Side-chain replacements in a nanobody against tropinone reductase I

The target was tropinone reductase I from Pentapetalae, possibly just one domain of it: MAEAKINLGDRWSLKGLTALVTGGSRGIGHAIVEELARSGAVVHTCSRSQRDLHERLLEWESKGLKVTGSVCDLISRDEREKLMETVSSAFDGKLNILVSLAPY

The starting binder was a 125-residue nanobody: EVQLVESGGGLVQPGGSLRLSCAASGVTLSSDDMGWFRQAPGKGREFVATHYRSGNSDRTNYADSVKGRFTISRDNAGNSVYLQMNSLRAEDTAVYYCLFDPYYNGIFAFYKSYWGQGTQVTVSS

Modelled complex:
């Protein structure tokens, strides 16, 4: 068995990085938000349903995950543009990771 | 240090009223988002009401289950926020938590929001 086993845990930490995941309240988006946040990133996500967004944000808070959210209808170009402005302001212009799962 | 202290809970009969208060110290409430959440036994925290500013207008939002019965308000001079609860029902029985989010700007940031200790509301005949 010649495969080298290197501890990569510390090098795969996302601590100090910021991420936006669009559509993170359900399905694959939900899993991506959780994985990024568990790795140490501060994650912002969005949903057009405030109720769904609150439920997910409270769930993630209870798990010690640093996730924020805003209400956004991803079908609307104006709302997508406002989302990017809001996220840029919240992260002081330092968005490191973008995962777009927008429904079209 | 930011502290939120809820008060005004208690035991009330169905159809009764209570007014919850949340006093804040270490922060000024004039422009920040304020809210009420509640937690019934064995359940997670559930949204009740929010008050926030949008431009020059105050705005409120309520859970469907409390619309028309509950009113959120605030007193900027007293650094307090209130929840007037009318026509109380058994399903309103819960611990009620006040929430202050000093970073709110269209963003919900529950993991860094300030939460009070809660006040118990029990609706029972």

Numbering is sequential along each chain, with no antibody scheme. In the starting model, the site included a target helix bearing Gln50, Leu53, His54, Leu57, Leu58 and Glu61, and a neighbouring strand around Thr68. The binder's CDR3 loop lay across both, while framework residues Phe37, Arg45, Phe47 and Trp115 met the helix. All structures and binding effects here were computed rather than measured. Each variant was made from the best design so far, called the template.

The annotation for Y111G was strongly affinity-reducing, as predicted. In CDR3, Tyr111 had rested against the target's Lys66, Val67 and Thr68. With glycine there was no reliable binding pose, which suggested that the lost ring had supplied important packing.

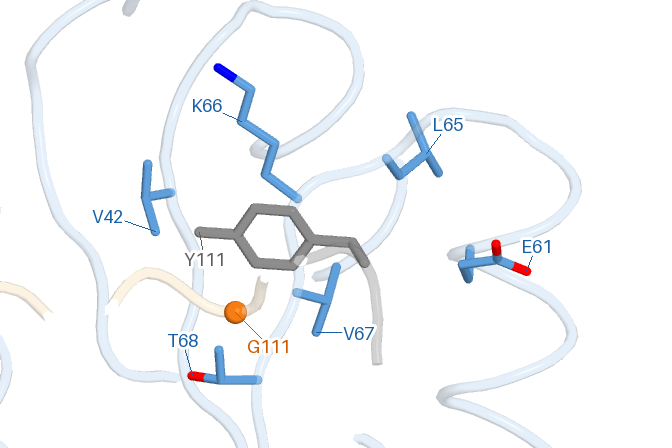
Y111G overlaid on the template's pose near target Lys66, Val67 and Thr68, with the old side chain gray, the new one orange and target residues blue. In every panel, a dashed line is a polar contact in that particular model; the discussion ignores those that don't recur across predictions.

The bottom line on A109T was much poorer predicted binding. Ala109 in CDR3 had only grazed target Thr68, yet the threonine variant could not be placed with confidence. So slight a contact explained little, though a branched side chain may have disturbed the loop.

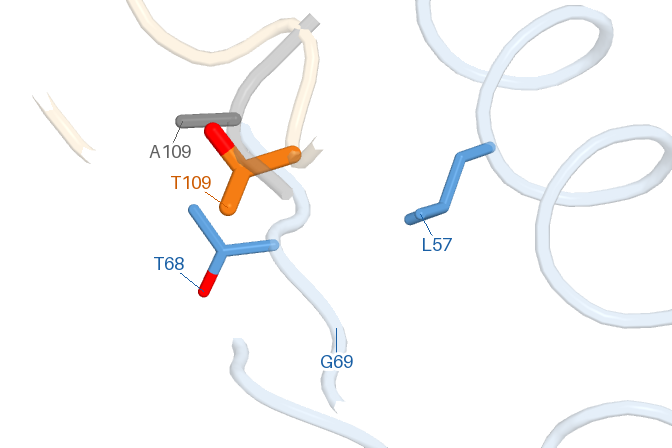
A109T overlaid on the template's pose, with target Leu57, Thr68 and Gly69.

Relative to the template, A109K made the modelled interaction weaker. A long, charged lysine replaced the methyl group beside target Thr68, and the pose became uncertain. Together with the threonine result, this hinted that the position preferred a small residue.

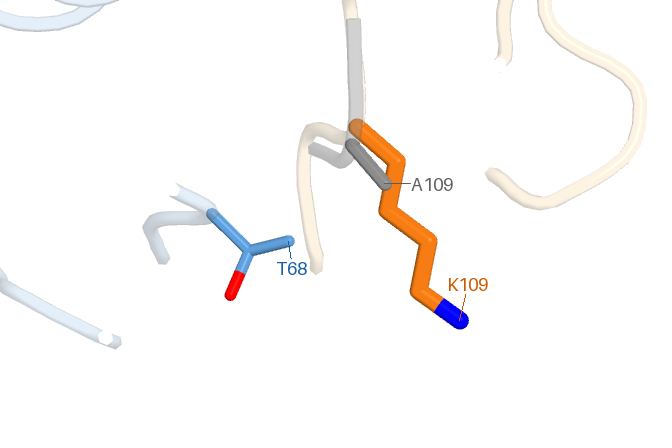
A109K beside target Thr68.

Against the target, G106L/F110I was predicted to perform far worse than the template. In CDR3, Gly106 had brushed target Gly69 and Ser70, while Phe110 had covered His54, Leu57 and Leu58 on the helix. No dependable pose emerged, and the loss could not be assigned to either replacement alone.

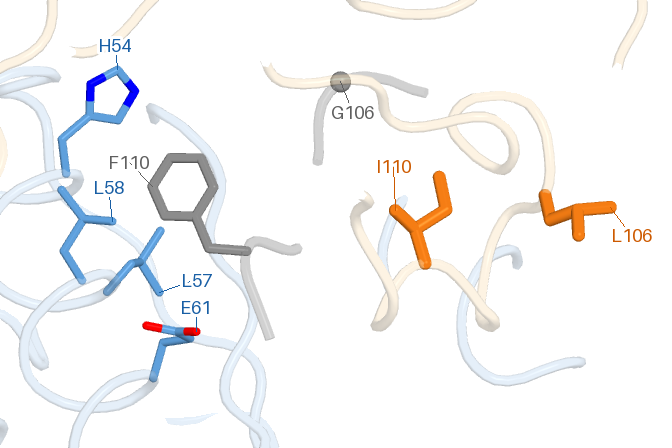
G106L/F110I overlaid on the template's pose, with target His54, Leu57, Leu58 and Glu61.

For I107N/F110L, the computed annotation was sharply affinity-reducing. The binder's Ile107 had sat against target His44, Thr68 and Thr86, and its Phe110 against the helix. Two hydrophobic contact points changed together, leaving no convincing pose and no way to separate their effects.

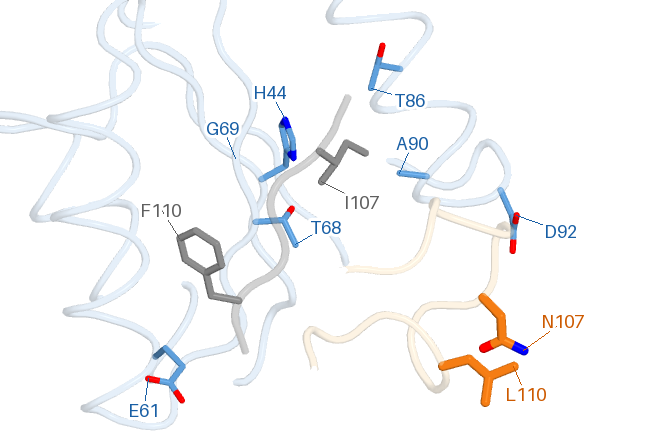
I107N/F110L overlaid on the template's pose, with target His44, Glu61, Thr68 and Thr86.

For I107N alone, the bottom line was far poorer predicted binding. This replacement was enough to unsettle the pose without any change at binder position 110. Asparagine is close to isoleucine in size, but its polar amide probably made a poor substitute against target His44, Thr68 and Thr86.

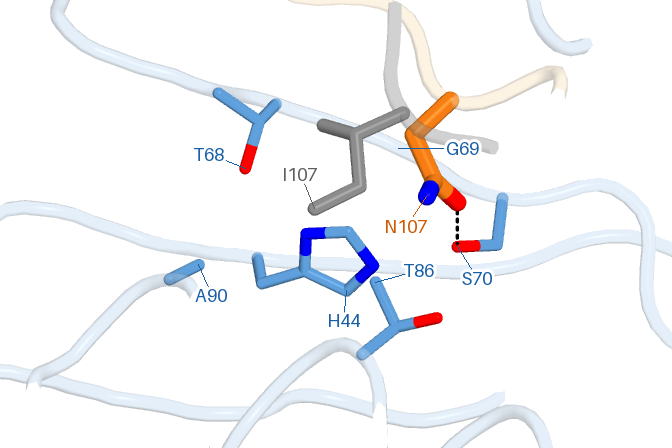
I107N among target His44, Thr68 and Thr86.

Compared with the template, F110E made the predicted interaction much weaker. The ring that had lain on target His54, Leu57 and Leu58 became a carboxylate, and no trustworthy pose remained. Burying a negative charge against leucines, close to target Glu61, was likely costly.

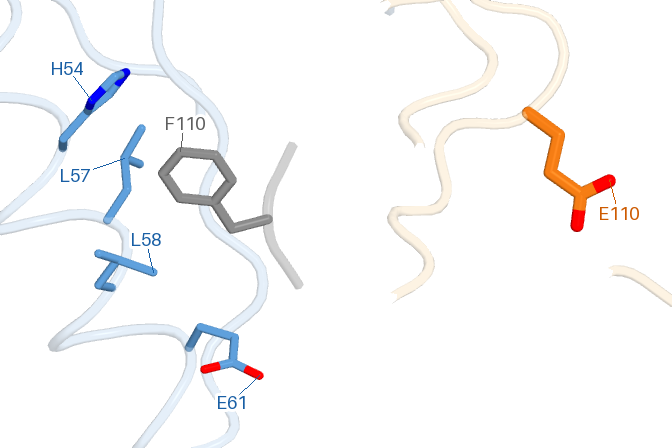
F110E overlaid on the template's pose, with target His54, Leu57, Leu58 and Glu61.

The F108Y variant performed worse than the template in the prediction. The binder's Phe108 had touched target Gln50, Leu53 and His54 and made a backbone hydrogen bond to Gly69. Tyrosine added only a hydroxyl, but the pose became doubtful, perhaps because that group lacked room or a partner.

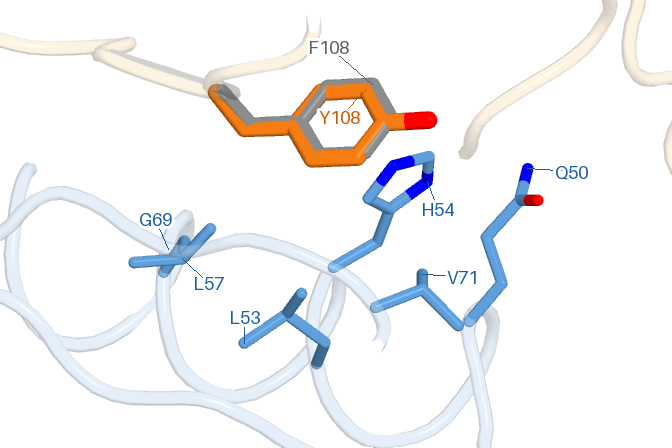
F108Y with target Gln50, Leu53, His54 and Gly69.

The predicted annotation for D101G was strongly affinity-enhancing, and this variant became the template. Neither aspartate nor glycine at this CDR3 position kept a steady hold on the target, but the pose shifted. Binder Tyr104 gained packing against target Thr68 and Thr86, and binder Asn105 formed a backbone-to-backbone hydrogen bond with Val71.

In exchange, the binder's Phe37, Ile107 and Phe108 lost their respective contacts with Leu58, Thr86 and Gln50. The benefit was presumably indirect: glycine's flexibility, or the removal of a charge, may have let CDR3 settle along the target strand.

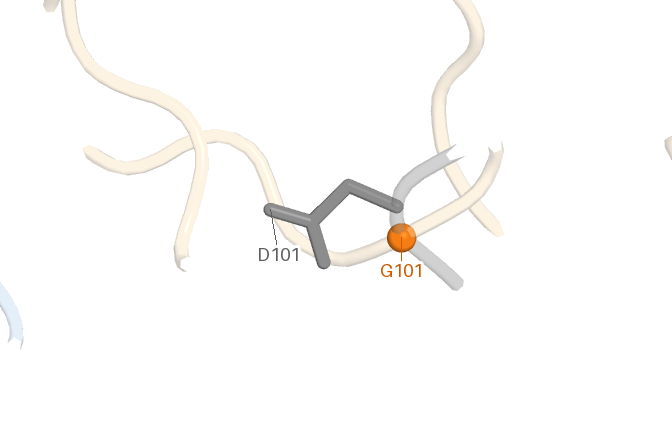
D101G, with no target residue close enough to be drawn.

N105Y came down to poorer predicted binding. Asn105 had touched target Lys82 and bonded to Val71's backbone through both its own backbone and its side chain. Tyrosine kept the backbone pairing and the Lys82 contact and reached Thr86, but lost the side-chain bond, while binder Ile107 left Gln50 and Val71. The added bulk apparently did not repay those losses.

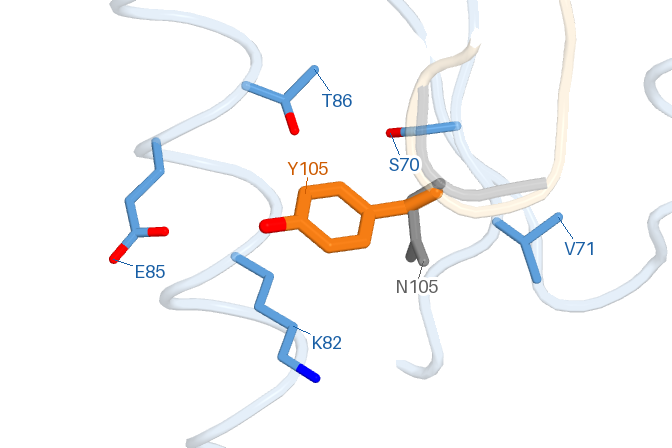
N105Y with target Val71, Lys82 and Thr86.

Relative to the template, Y104W weakened the computed interaction. Tryptophan lay on target Thr68, Thr86 and Ala90 just as tyrosine had, and binder Asn105 even gained packing with Ser70 and a hydrogen bond to Thr86. The contacts did not explain the decline.

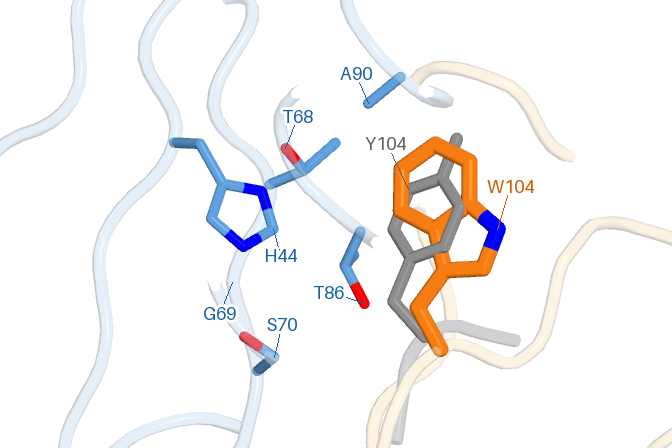
Y104W with target Thr68, Thr86 and Ala90.

Against the target, F110R was expected to perform far worse than the template. Phe110 had been lying across target His54, Leu57, Leu58 and Glu61, and arginine gave no credible pose despite the nearby glutamate. Both charges had now fared badly here, consistent with a patch that needed a nonpolar partner.

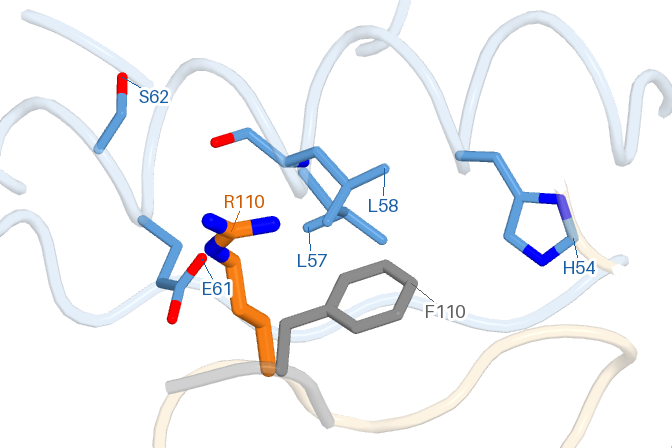
F110R overlaid on the template's pose, with target His54, Leu57, Leu58 and Glu61.

The computed annotation for F110I was affinity-enhancing, and it was carried forward. Isoleucine kept target Leu57, Leu58 and Glu61 but released His54, which gained a hydrogen bond with the backbone of binder Phe108. The binder's Phe47 also reached Gln50, and its Tyr111 reached Glu61. A smaller hydrophobic residue may have let its neighbours fit more closely. The earlier loss with G106L/F110I could therefore have reflected Leu106, the different pose before D101G, or both.

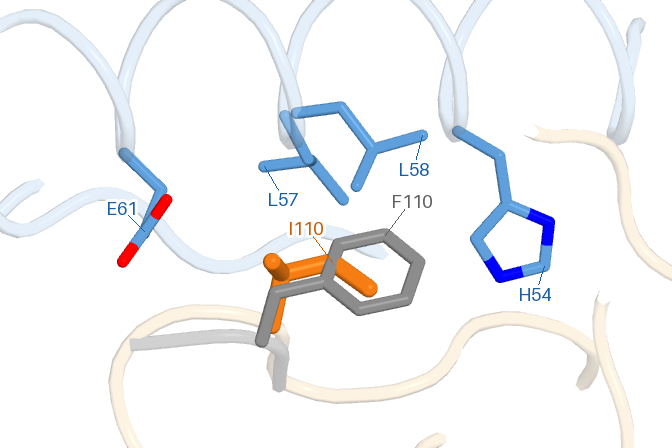
F110I with target His54, Leu57, Leu58 and Glu61.

The bottom line on D33A/G106Q was improved predicted binding, and both replacements entered the template. Position 33 in CDR1 had no stable target contact before or after. Gln106 retained glycine's backbone hydrogen bond to target Gln50 and added packing against Gln50 and Val71. In the framework, Phe37 regained target Leu58 and Asn61 bonded to Gln50. Glutamine offered the more visible explanation, but neither replacement was tested alone.

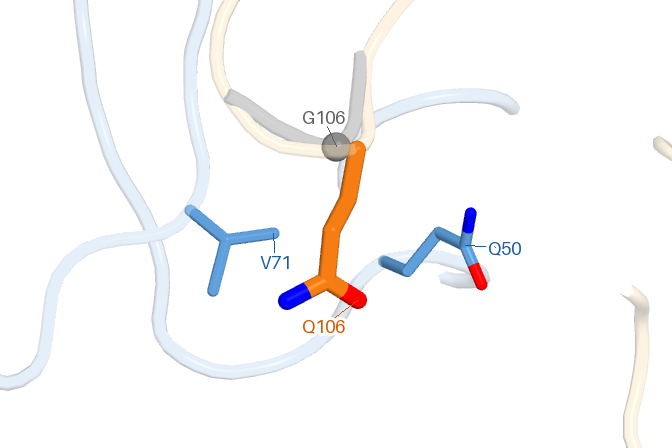
G106Q with target Gln50 and Val71.

Compared with the template, Y104R made the modelled interaction much weaker. Tyr104 had spread over target His44, Thr68, Thr86 and Ala90, whereas the arginine variant had no well-defined pose. A flexible, charged chain was probably a poor match for a surface that had accommodated a flat ring.

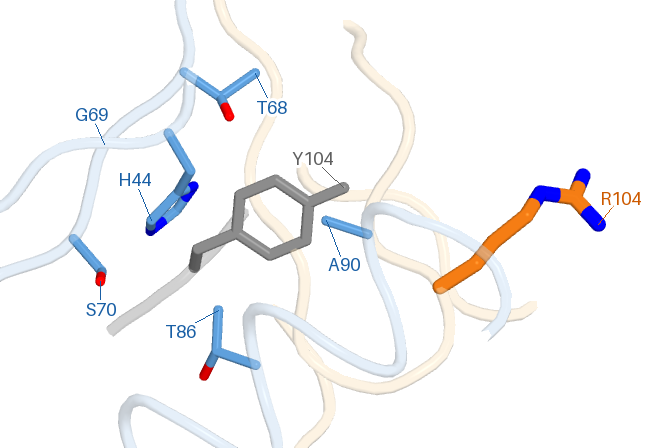
Y104R overlaid on the template's pose, with target His44, Thr68, Thr86 and Ala90.

The R53N variant was predicted to perform on par with the template and was not kept. Neither residue at this CDR2 position engaged the target consistently, which fitted the lack of effect.

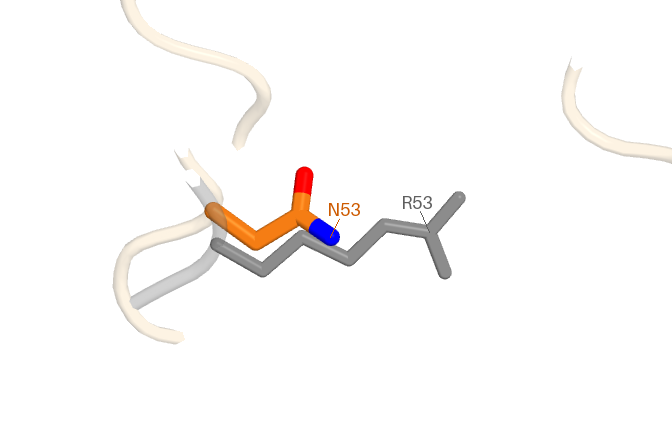
R53N, with no target residue near enough to be drawn.

The predicted annotation for I110V was roughly affinity-neutral, so the template kept isoleucine. Valine touched the same target residues, Leu57, Leu58 and Glu61, and binder Arg45 gained a salt bridge to Glu61. Either branched hydrophobic side chain seemed sufficient here.

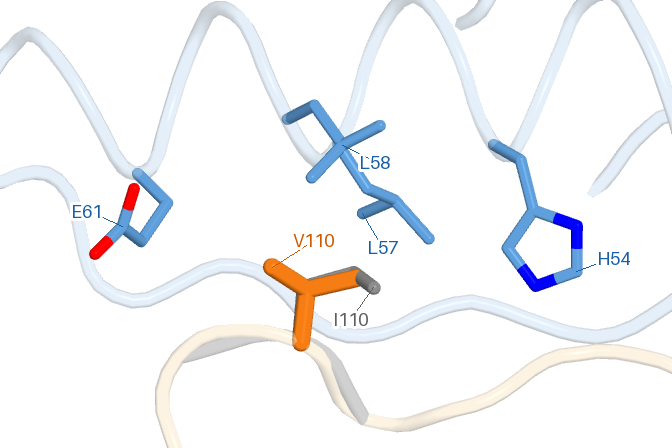
I110V with target Leu57, Leu58 and Glu61.

The best design overall carried D33A/D101G/G106Q/F110I, had a confidently modelled interface, and was predicted to bind far better than the start: EVQLVESGGGLVQPGGSLRLSCAASGVTLSSDAMGWFRQAPGKGREFVATHYRSGNSDRTNYADSVKGRFTISRDNAGNSVYLQMNSLRAEDTAVYYCLFGPYYNQIFAIYKSYWGQGTQVTVSS

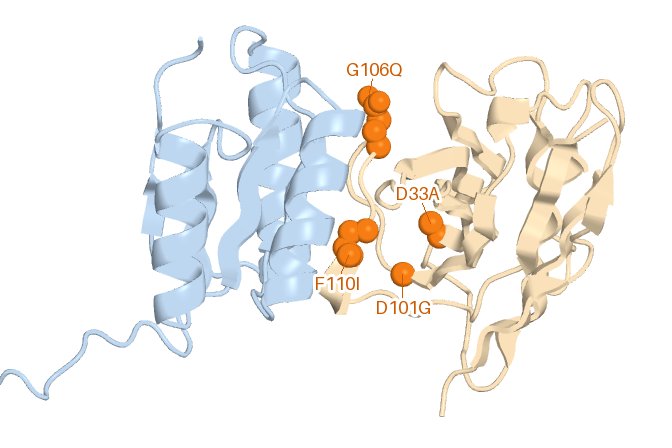
The whole final complex, with the target pale blue, the binder pale orange and the side chains changed by D33A/D101G/G106Q/F110I as orange spheres.

Overall, the predictions favored a CDR3 that spanned the target's helix and strand. On the strand side, binder Tyr104 covered His44, Thr68, Thr86 and Ala90, binder Asn105 hydrogen-bonded to Val71, and binder Tyr111 lay along Lys66 to Thr68. Hydrophobic Ile107 bridged helix and strand, while Phe108 offered its backbone to target His54. Target Leu57 and Leu58 suited isoleucine or valine at binder position 110, with framework Phe37, Arg45, Phe47, Asn61 and Trp115 adding support along the helix.

The predictions also favored glycine at binder position 101, and Gln106 together with Ala33. They disfavored either charge at 110, arginine or tryptophan at 104, and tyrosine at 105. On the starting design, they also went against asparagine at 107, tyrosine at 108, threonine or lysine at 109, and removal of the side chain at 111.